# Shaping a minibinder for a tautomerase-like protein

A surface that mixes charged, polar and hydrophobic groups poses a problem of exchange: every polar group that a binder covers loses water and needs a new partner, while the shapes must still fit. Here that surface belongs to a 4-oxalocrotonate tautomerase-like domain-containing protein from Actinomycetota, and the binder is a helical protein of 65 residues.

Target sequence: MPMIRLTAPAGSLTEEGRHGVQRELAAVLLRWEGAPDTAFFRGQAWSYLVELPEGAQVTAEDEEPRFLVEVTVPQSALSQRRKSGLVEEVTRAVLGAAGLGAEGALRVWVLVHEQPDGTWGAGGSVVRYADLVALAKEQRADA

Starting binder: SIEEEYQATLWEARYLLVELKENGASPETIARVEQAMEALDDGPPEARRRARDFLRRLIDYAASQ

This is the structural model for those sequences.
């Protein structure tokens, strides 16, 4: 049930990067979060690209491109070690999609938000994380 | 694979930990679960196996309540 959103200025990603980065980010997120690799749980790892029109992003100093990645995961889904690994891998994926080398890493921010249990609505209902665990066990039993 | 089983146990343990905290489990119980999760996530093979065994028993007990 994780989500990842990349916000990037228009024209800042290569054509190949725009085409593939969202699928790559979804796969990276699911792997670090560690949910079962089933069609259902792959479908619960959402990935968005938000491209900003010209002039919609600046810094206090300049108008140079900046890339914002926002990750939302269930509470306690990621240890500090896993957050570090996720941040590092997501940064590399964004740099690759932007055609930038490692020197561009400071242009990328990755924020990890933990969603408290009882505050995640899906399909019109609040999903408790214990119910998600029960579903995962059922899907492993069917394998 | 054993790695798949370890990842499944760790994933389930994260949600067990949330439930324990919400239900007022003792700080000692919470600390033991957190330590086992760290050992399973990033420990040497023997520590990973013992941590999996501990967490799996606790997960299965909680599910039976």

All structures and outcomes here come from computation, and none has been measured at the bench. Each round makes its substitutions in the binder, working from the best design so far and being compared with it.

## Round 1

With R to F at position 14 and E to Q at position 22, the binder is predicted to bind more weakly. Both remove charges from helix 1, but neither the start nor this variant can be placed reliably on the target, so contacts offer no explanation.

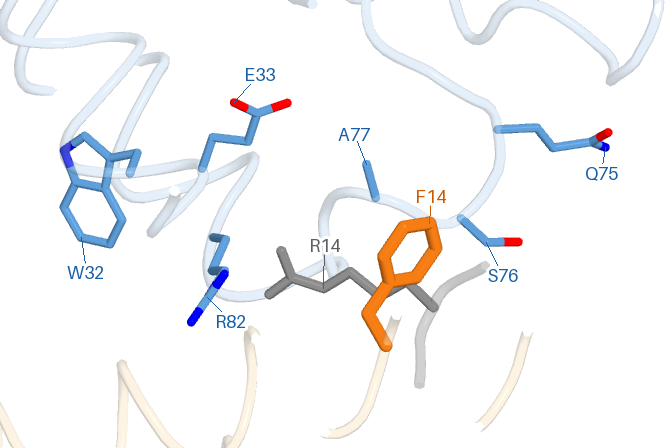
R to F at position 14, with the old side chain gray, the new one orange, and target residues including E33, S76 and R82 blue. Dashes in these pictures mark polar contacts in a single prediction; the text counts only contacts that most of the models share.

## Round 2

Changing L to A at position 10 and Y to R at position 15 leaves predicted binding about the same. Helix 1 loses hydrophobic bulk, the docking stays uncertain, and the starting design is retained.

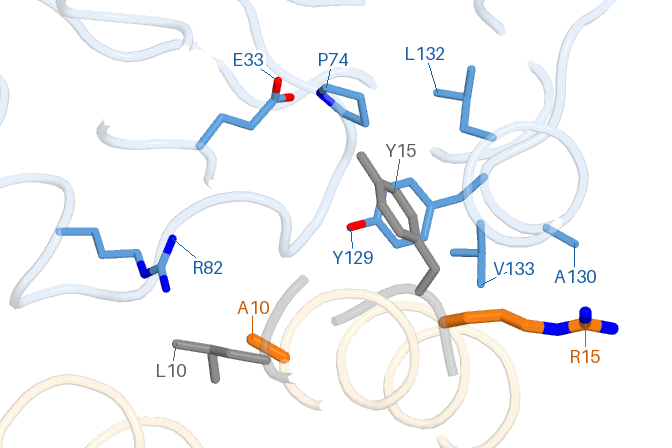
L to A at position 10 and Y to R at position 15, with target R82, Y129 and V133.

## Round 3

Pairing W to D at position 11 with I to L at position 59 weakens predicted binding. Replacing an aromatic ring with an acid in helix 1 is more drastic than swapping isomers in helix 3, but their effects cannot be separated.

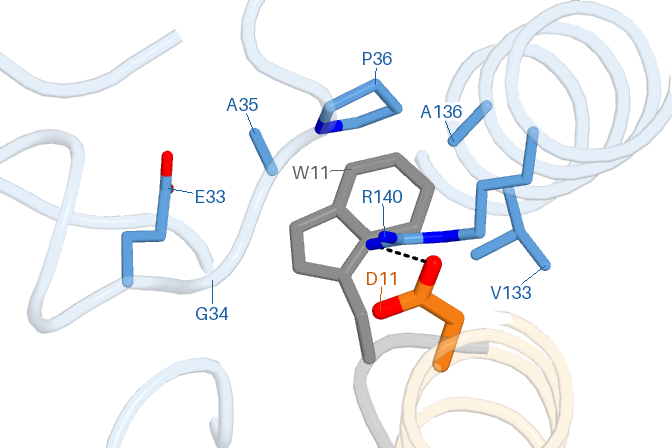
W to D at position 11, with target G34, V133 and A136.

## Round 4

Substituting R to K at position 14 and R to I at position 56 makes little predicted difference. The first preserves a positive charge and the second removes one from helix 3. No dependable placement emerges, and neither is kept.

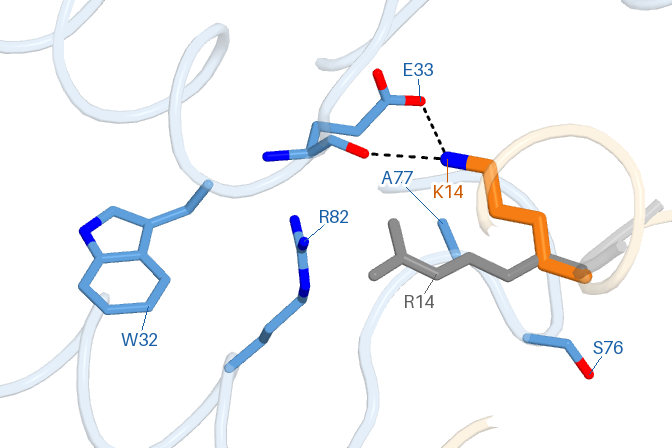
R to K at position 14, with target E33, S76 and R82.

## Round 5

After E to K at position 22, the binder is expected to bind about as well as before. Tolerance of a reversed charge suggests that this position matters little in the starting design, which stays in place.

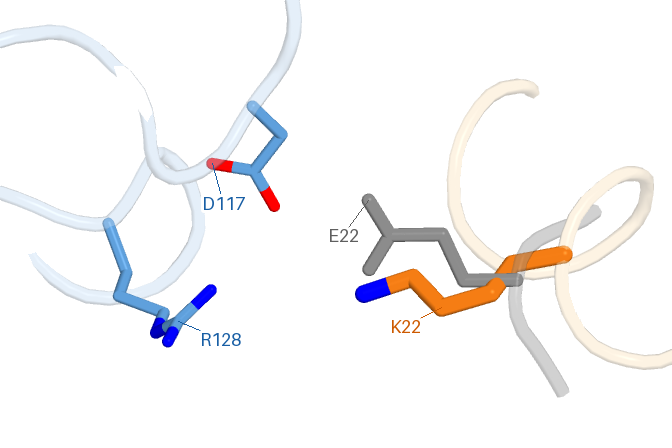
E to K at position 22, with target D117 and R128.

## Round 6

The variant with D to A at position 41 is predicted to bind more weakly. An acid on helix 2 may therefore be useful, although the docking is too uncertain to identify its partner.

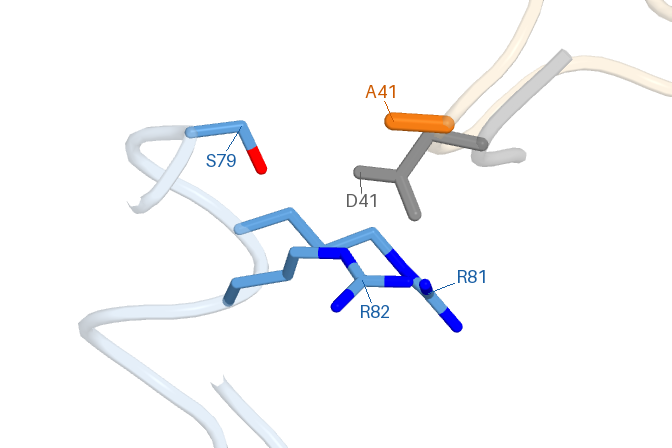
D to A at position 41, with target S79, R81 and R82.

## Round 7

Changing W to S at position 11 lowers predicted affinity. Contacts remain unresolved, but this lone substitution suggests that the large indole ring supplies something a small hydroxyl side chain cannot.

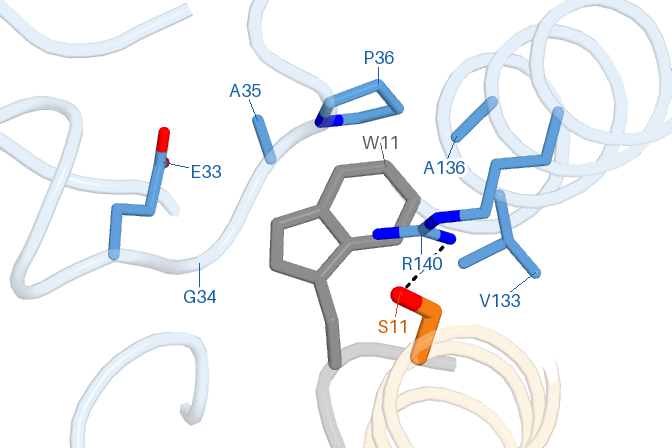
W to S at position 11, with target G34, V133 and A136.

## Round 8

Together, W to D at position 11 and E to A at position 22 give weaker modelled binding. Rounds 5 and 7 make the missing tryptophan the likelier cause, though there is no trustworthy complex to inspect.

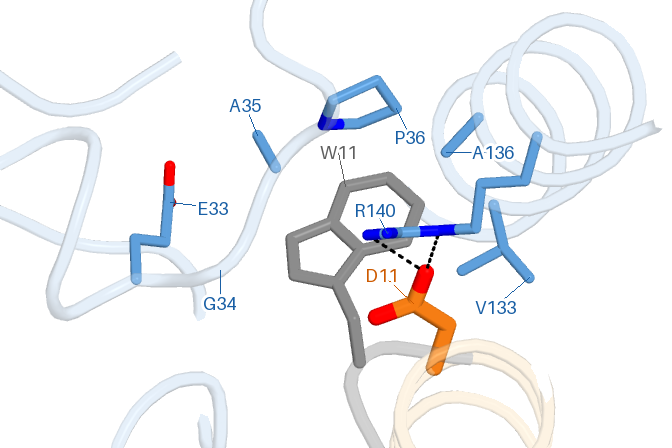
W to D at position 11, with target E33, A35 and R140.

## Round 9

With Y to V at position 15, the binder is predicted to bind more tightly. It now takes a well-defined position, with V15 resting against target A130 and V133. A compact hydrophobic group probably fits this target helix better than a long tyrosine. The substitution is carried forward.

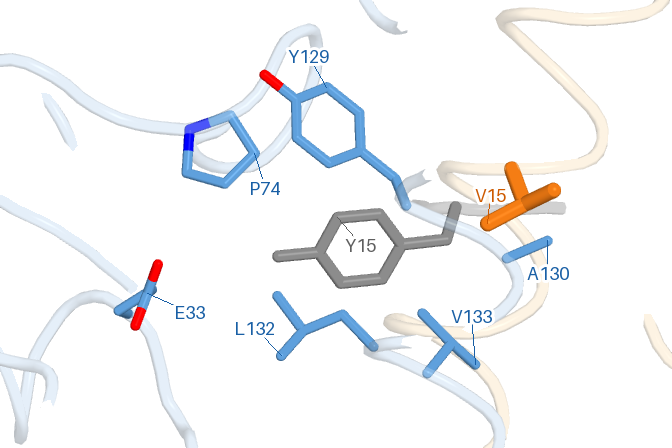
Y to V at position 15, with target Y129, A130 and V133.

## Round 10

Combining R to A at position 14 with D to E at position 41 tightens predicted binding, and both are kept. Binder R14 hydrogen-bonds to the backbone of target E33 and A77, but lies near the like charge of target R82. Alanine removes that possible repulsion while still touching target S76, which binder L17 now also meets.

The longer acid at position 41 keeps the hydrogen bond to target S79 and the salt bridge to R82, losing the one to R81. Elsewhere, binder E4 pairs with target R140, while binder E12 loses its bridge to target K137. This round alone cannot divide the credit.

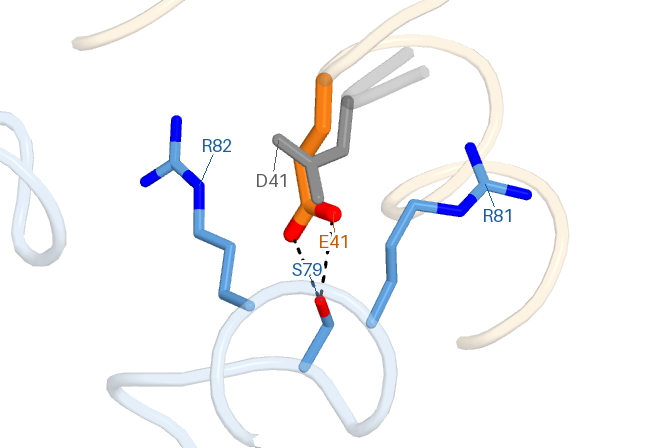
D to E at position 41, with target S79, R81 and R82.

## Round 11

The reversal A to R at position 14 is predicted to weaken binding greatly. Arginine gains a salt bridge to target E33, yet binder E4, Q7 and L17 lose their respective interactions with target R140, R82 and S76. Its bulk apparently disturbs the surrounding fit, which supports a role for alanine in the previous gain. A14 stays.

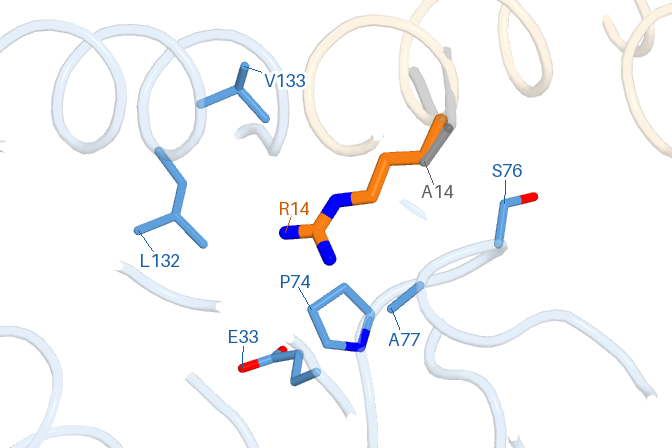
A to R at position 14, with target E33, S76 and A77.

## Round 12

Substituting L to P at position 17 reduces predicted affinity. Leucine lies against target S76, whereas proline only grazes it. Binder W11 also trades its hydrogen bond to target E33 for bonding to Y129, and binder V15 leaves target V133. Proline lacks a backbone amide hydrogen and may distort helix 1.

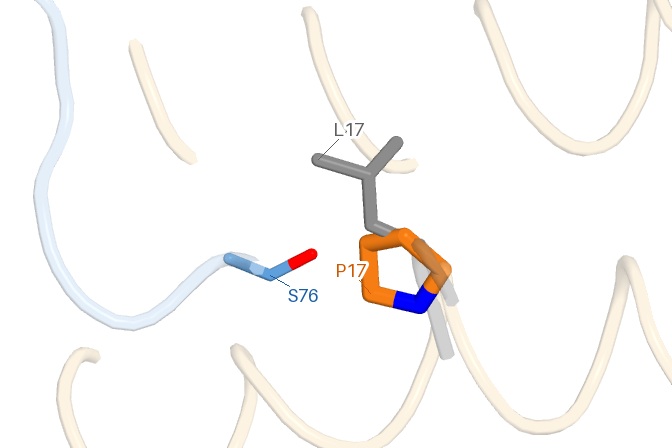
L to P at position 17, with target S76.

## Round 13

With E to P at position 12, the design is predicted to bind far more weakly. The glutamate only brushes target V133 and K137, yet the variant has no reliable placement. Damage to the middle of helix 1 is a likelier cause than the loss of those contacts.

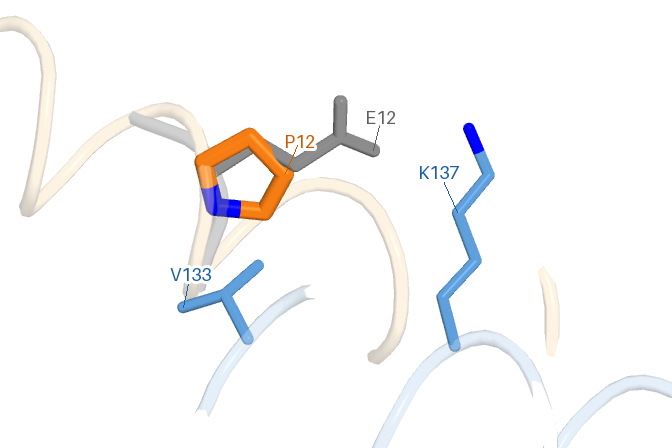
E to P at position 12, overlaid on the earlier design's pose, with target V133 and K137.

## Round 14

Changing E to L at position 4 loosens modelled binding. A salt bridge to target R140 gives way to glancing contact with R140 and A143. Leucine cannot pair with a charge, and a restored bridge between binder E12 and target K137 seems insufficient compensation.

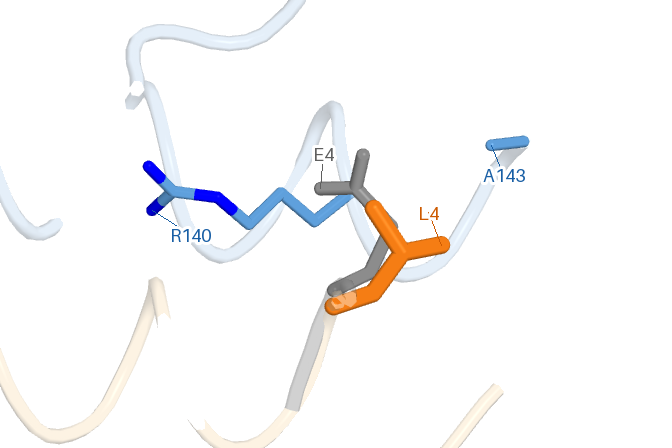
E to L at position 4, with target R140 and A143.

## Round 15

The substitution D to Y at position 42 yields weaker predicted binding. Tyrosine in this binder loop presses against target R81, which aspartate scarcely reaches, but the backbone of binder E38 loses its hydrogen bond to that arginine. Added packing may be worth less here than that bond and a nearby negative charge.

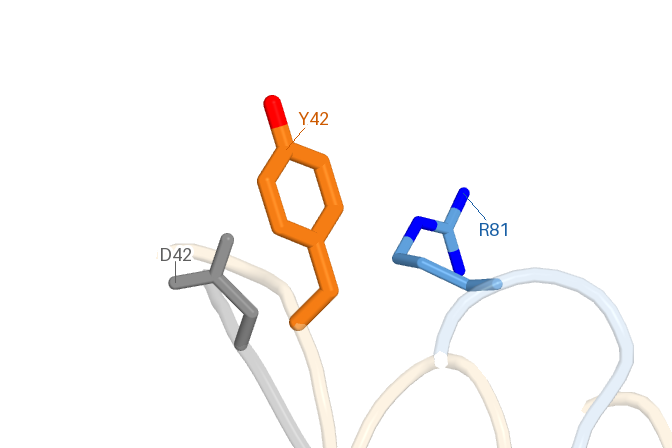
D to Y at position 42, with target R81.

## Round 16

After M to V at position 37, the binder is expected to bind more tightly, and valine is retained. Methionine skims target S76 and valine skims S79, so direct contacts explain little. The benefit may come from helix 2 settling differently: binder K21 now hydrogen-bonds to target S76, and binder E38 bonds to the backbone of target R81 instead of engaging that residue through its own backbone.

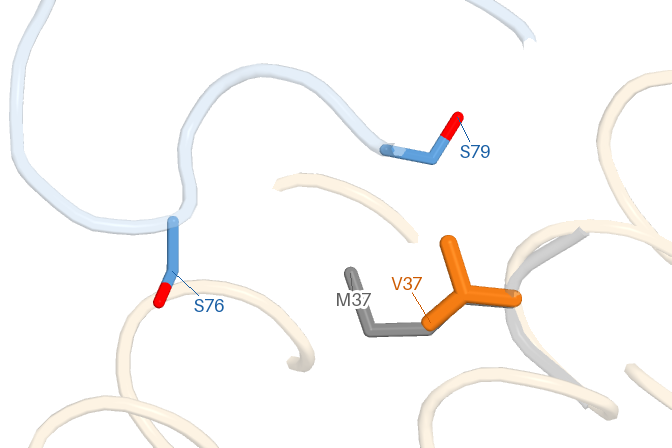
M to V at position 37, with target S76 and S79.

## Round 17

Changing Q to E at position 7 strengthens predicted binding and is carried forward. A hydrogen bond to target R82 becomes a salt bridge, and the side chain also meets target G34 and R140. The two residues are similar in size, so charge is the probable cause. The gain comes even though binder E4 loses its bridge to target R140.

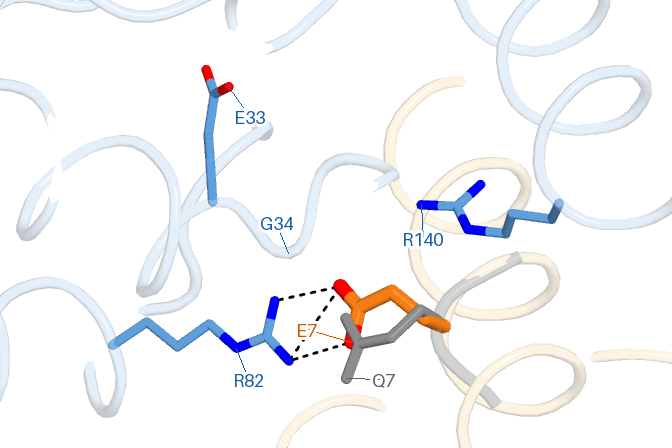
Q to E at position 7, with target G34, R82 and R140.

## Round 18

With W to D at position 11 and E to D at position 41, predicted affinity falls sharply. Beforehand, binder W11 nestles among target G34, A35, F41, V133, A136 and R140, while binder E41 by now bridges both target R81 and R82. The variant cannot be docked with confidence. Putting an acid in the ring's largely nonpolar site probably costs most, although the shorter acid at position 41 may contribute.

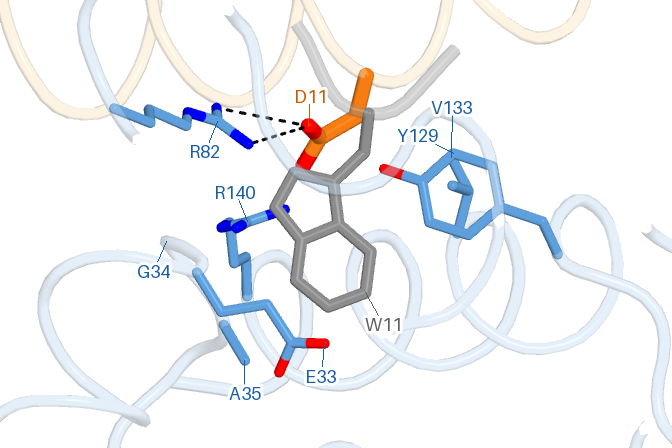
W to D at position 11, with target G34, A35 and V133.

## Round 19

The variant with W to H at position 11 is predicted to bind much more weakly. Histidine preserves the hydrogen bond to the backbone of target E33 and adds one to Y129, but its packing shrinks to target V133. Binder E7, K21 and E38 also lose interactions. Hydrogen bonding apparently cannot replace the broad surface of the indole.

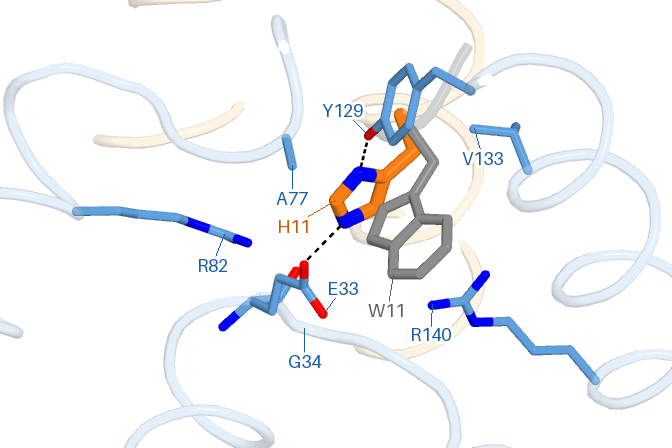
W to H at position 11, with target E33, Y129 and V133.

## What the target asks of a binder

The best design overall comes from round 17 and is predicted to bind far more tightly than the start, with a confidently modelled interface. Its new residues are E7, A14, V15, V37 and E41.

Final binder: SIEEEYEATLWEAAVLLVELKENGASPETIARVEQAVEALEDGPPEARRRARDFLRRLIDYAASQ

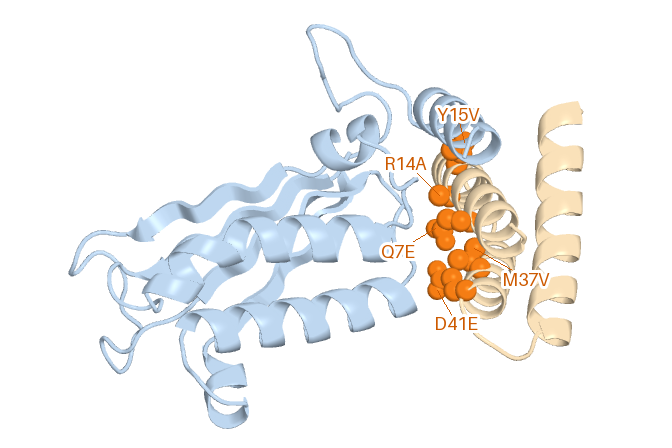
The final complex, with the target pale blue, the binder pale orange, and side chains that differ from the start as orange spheres.

On binder helix 1, the predictions favor tryptophan at position 11, between the target's G34 loop and V133 helix. They prefer a small residue at 14, beside target S76, and a compact hydrophobic one at 15, against target Y129, A130 and V133. Binder L17 and K21 also engage target S76, while binder V18 meets target Q75 and D117.

Around target R81 and R82, the predictions favor acids: binder E7, E41 and D42 form salt bridges, and binder E38 bonds to the target backbone. Valine at 37 appears to help indirectly. The changes to avoid are smaller polar residues at 11, arginine at 14, proline within helix 1, and nonpolar or aromatic replacements for the acids at 4, 41 and 42.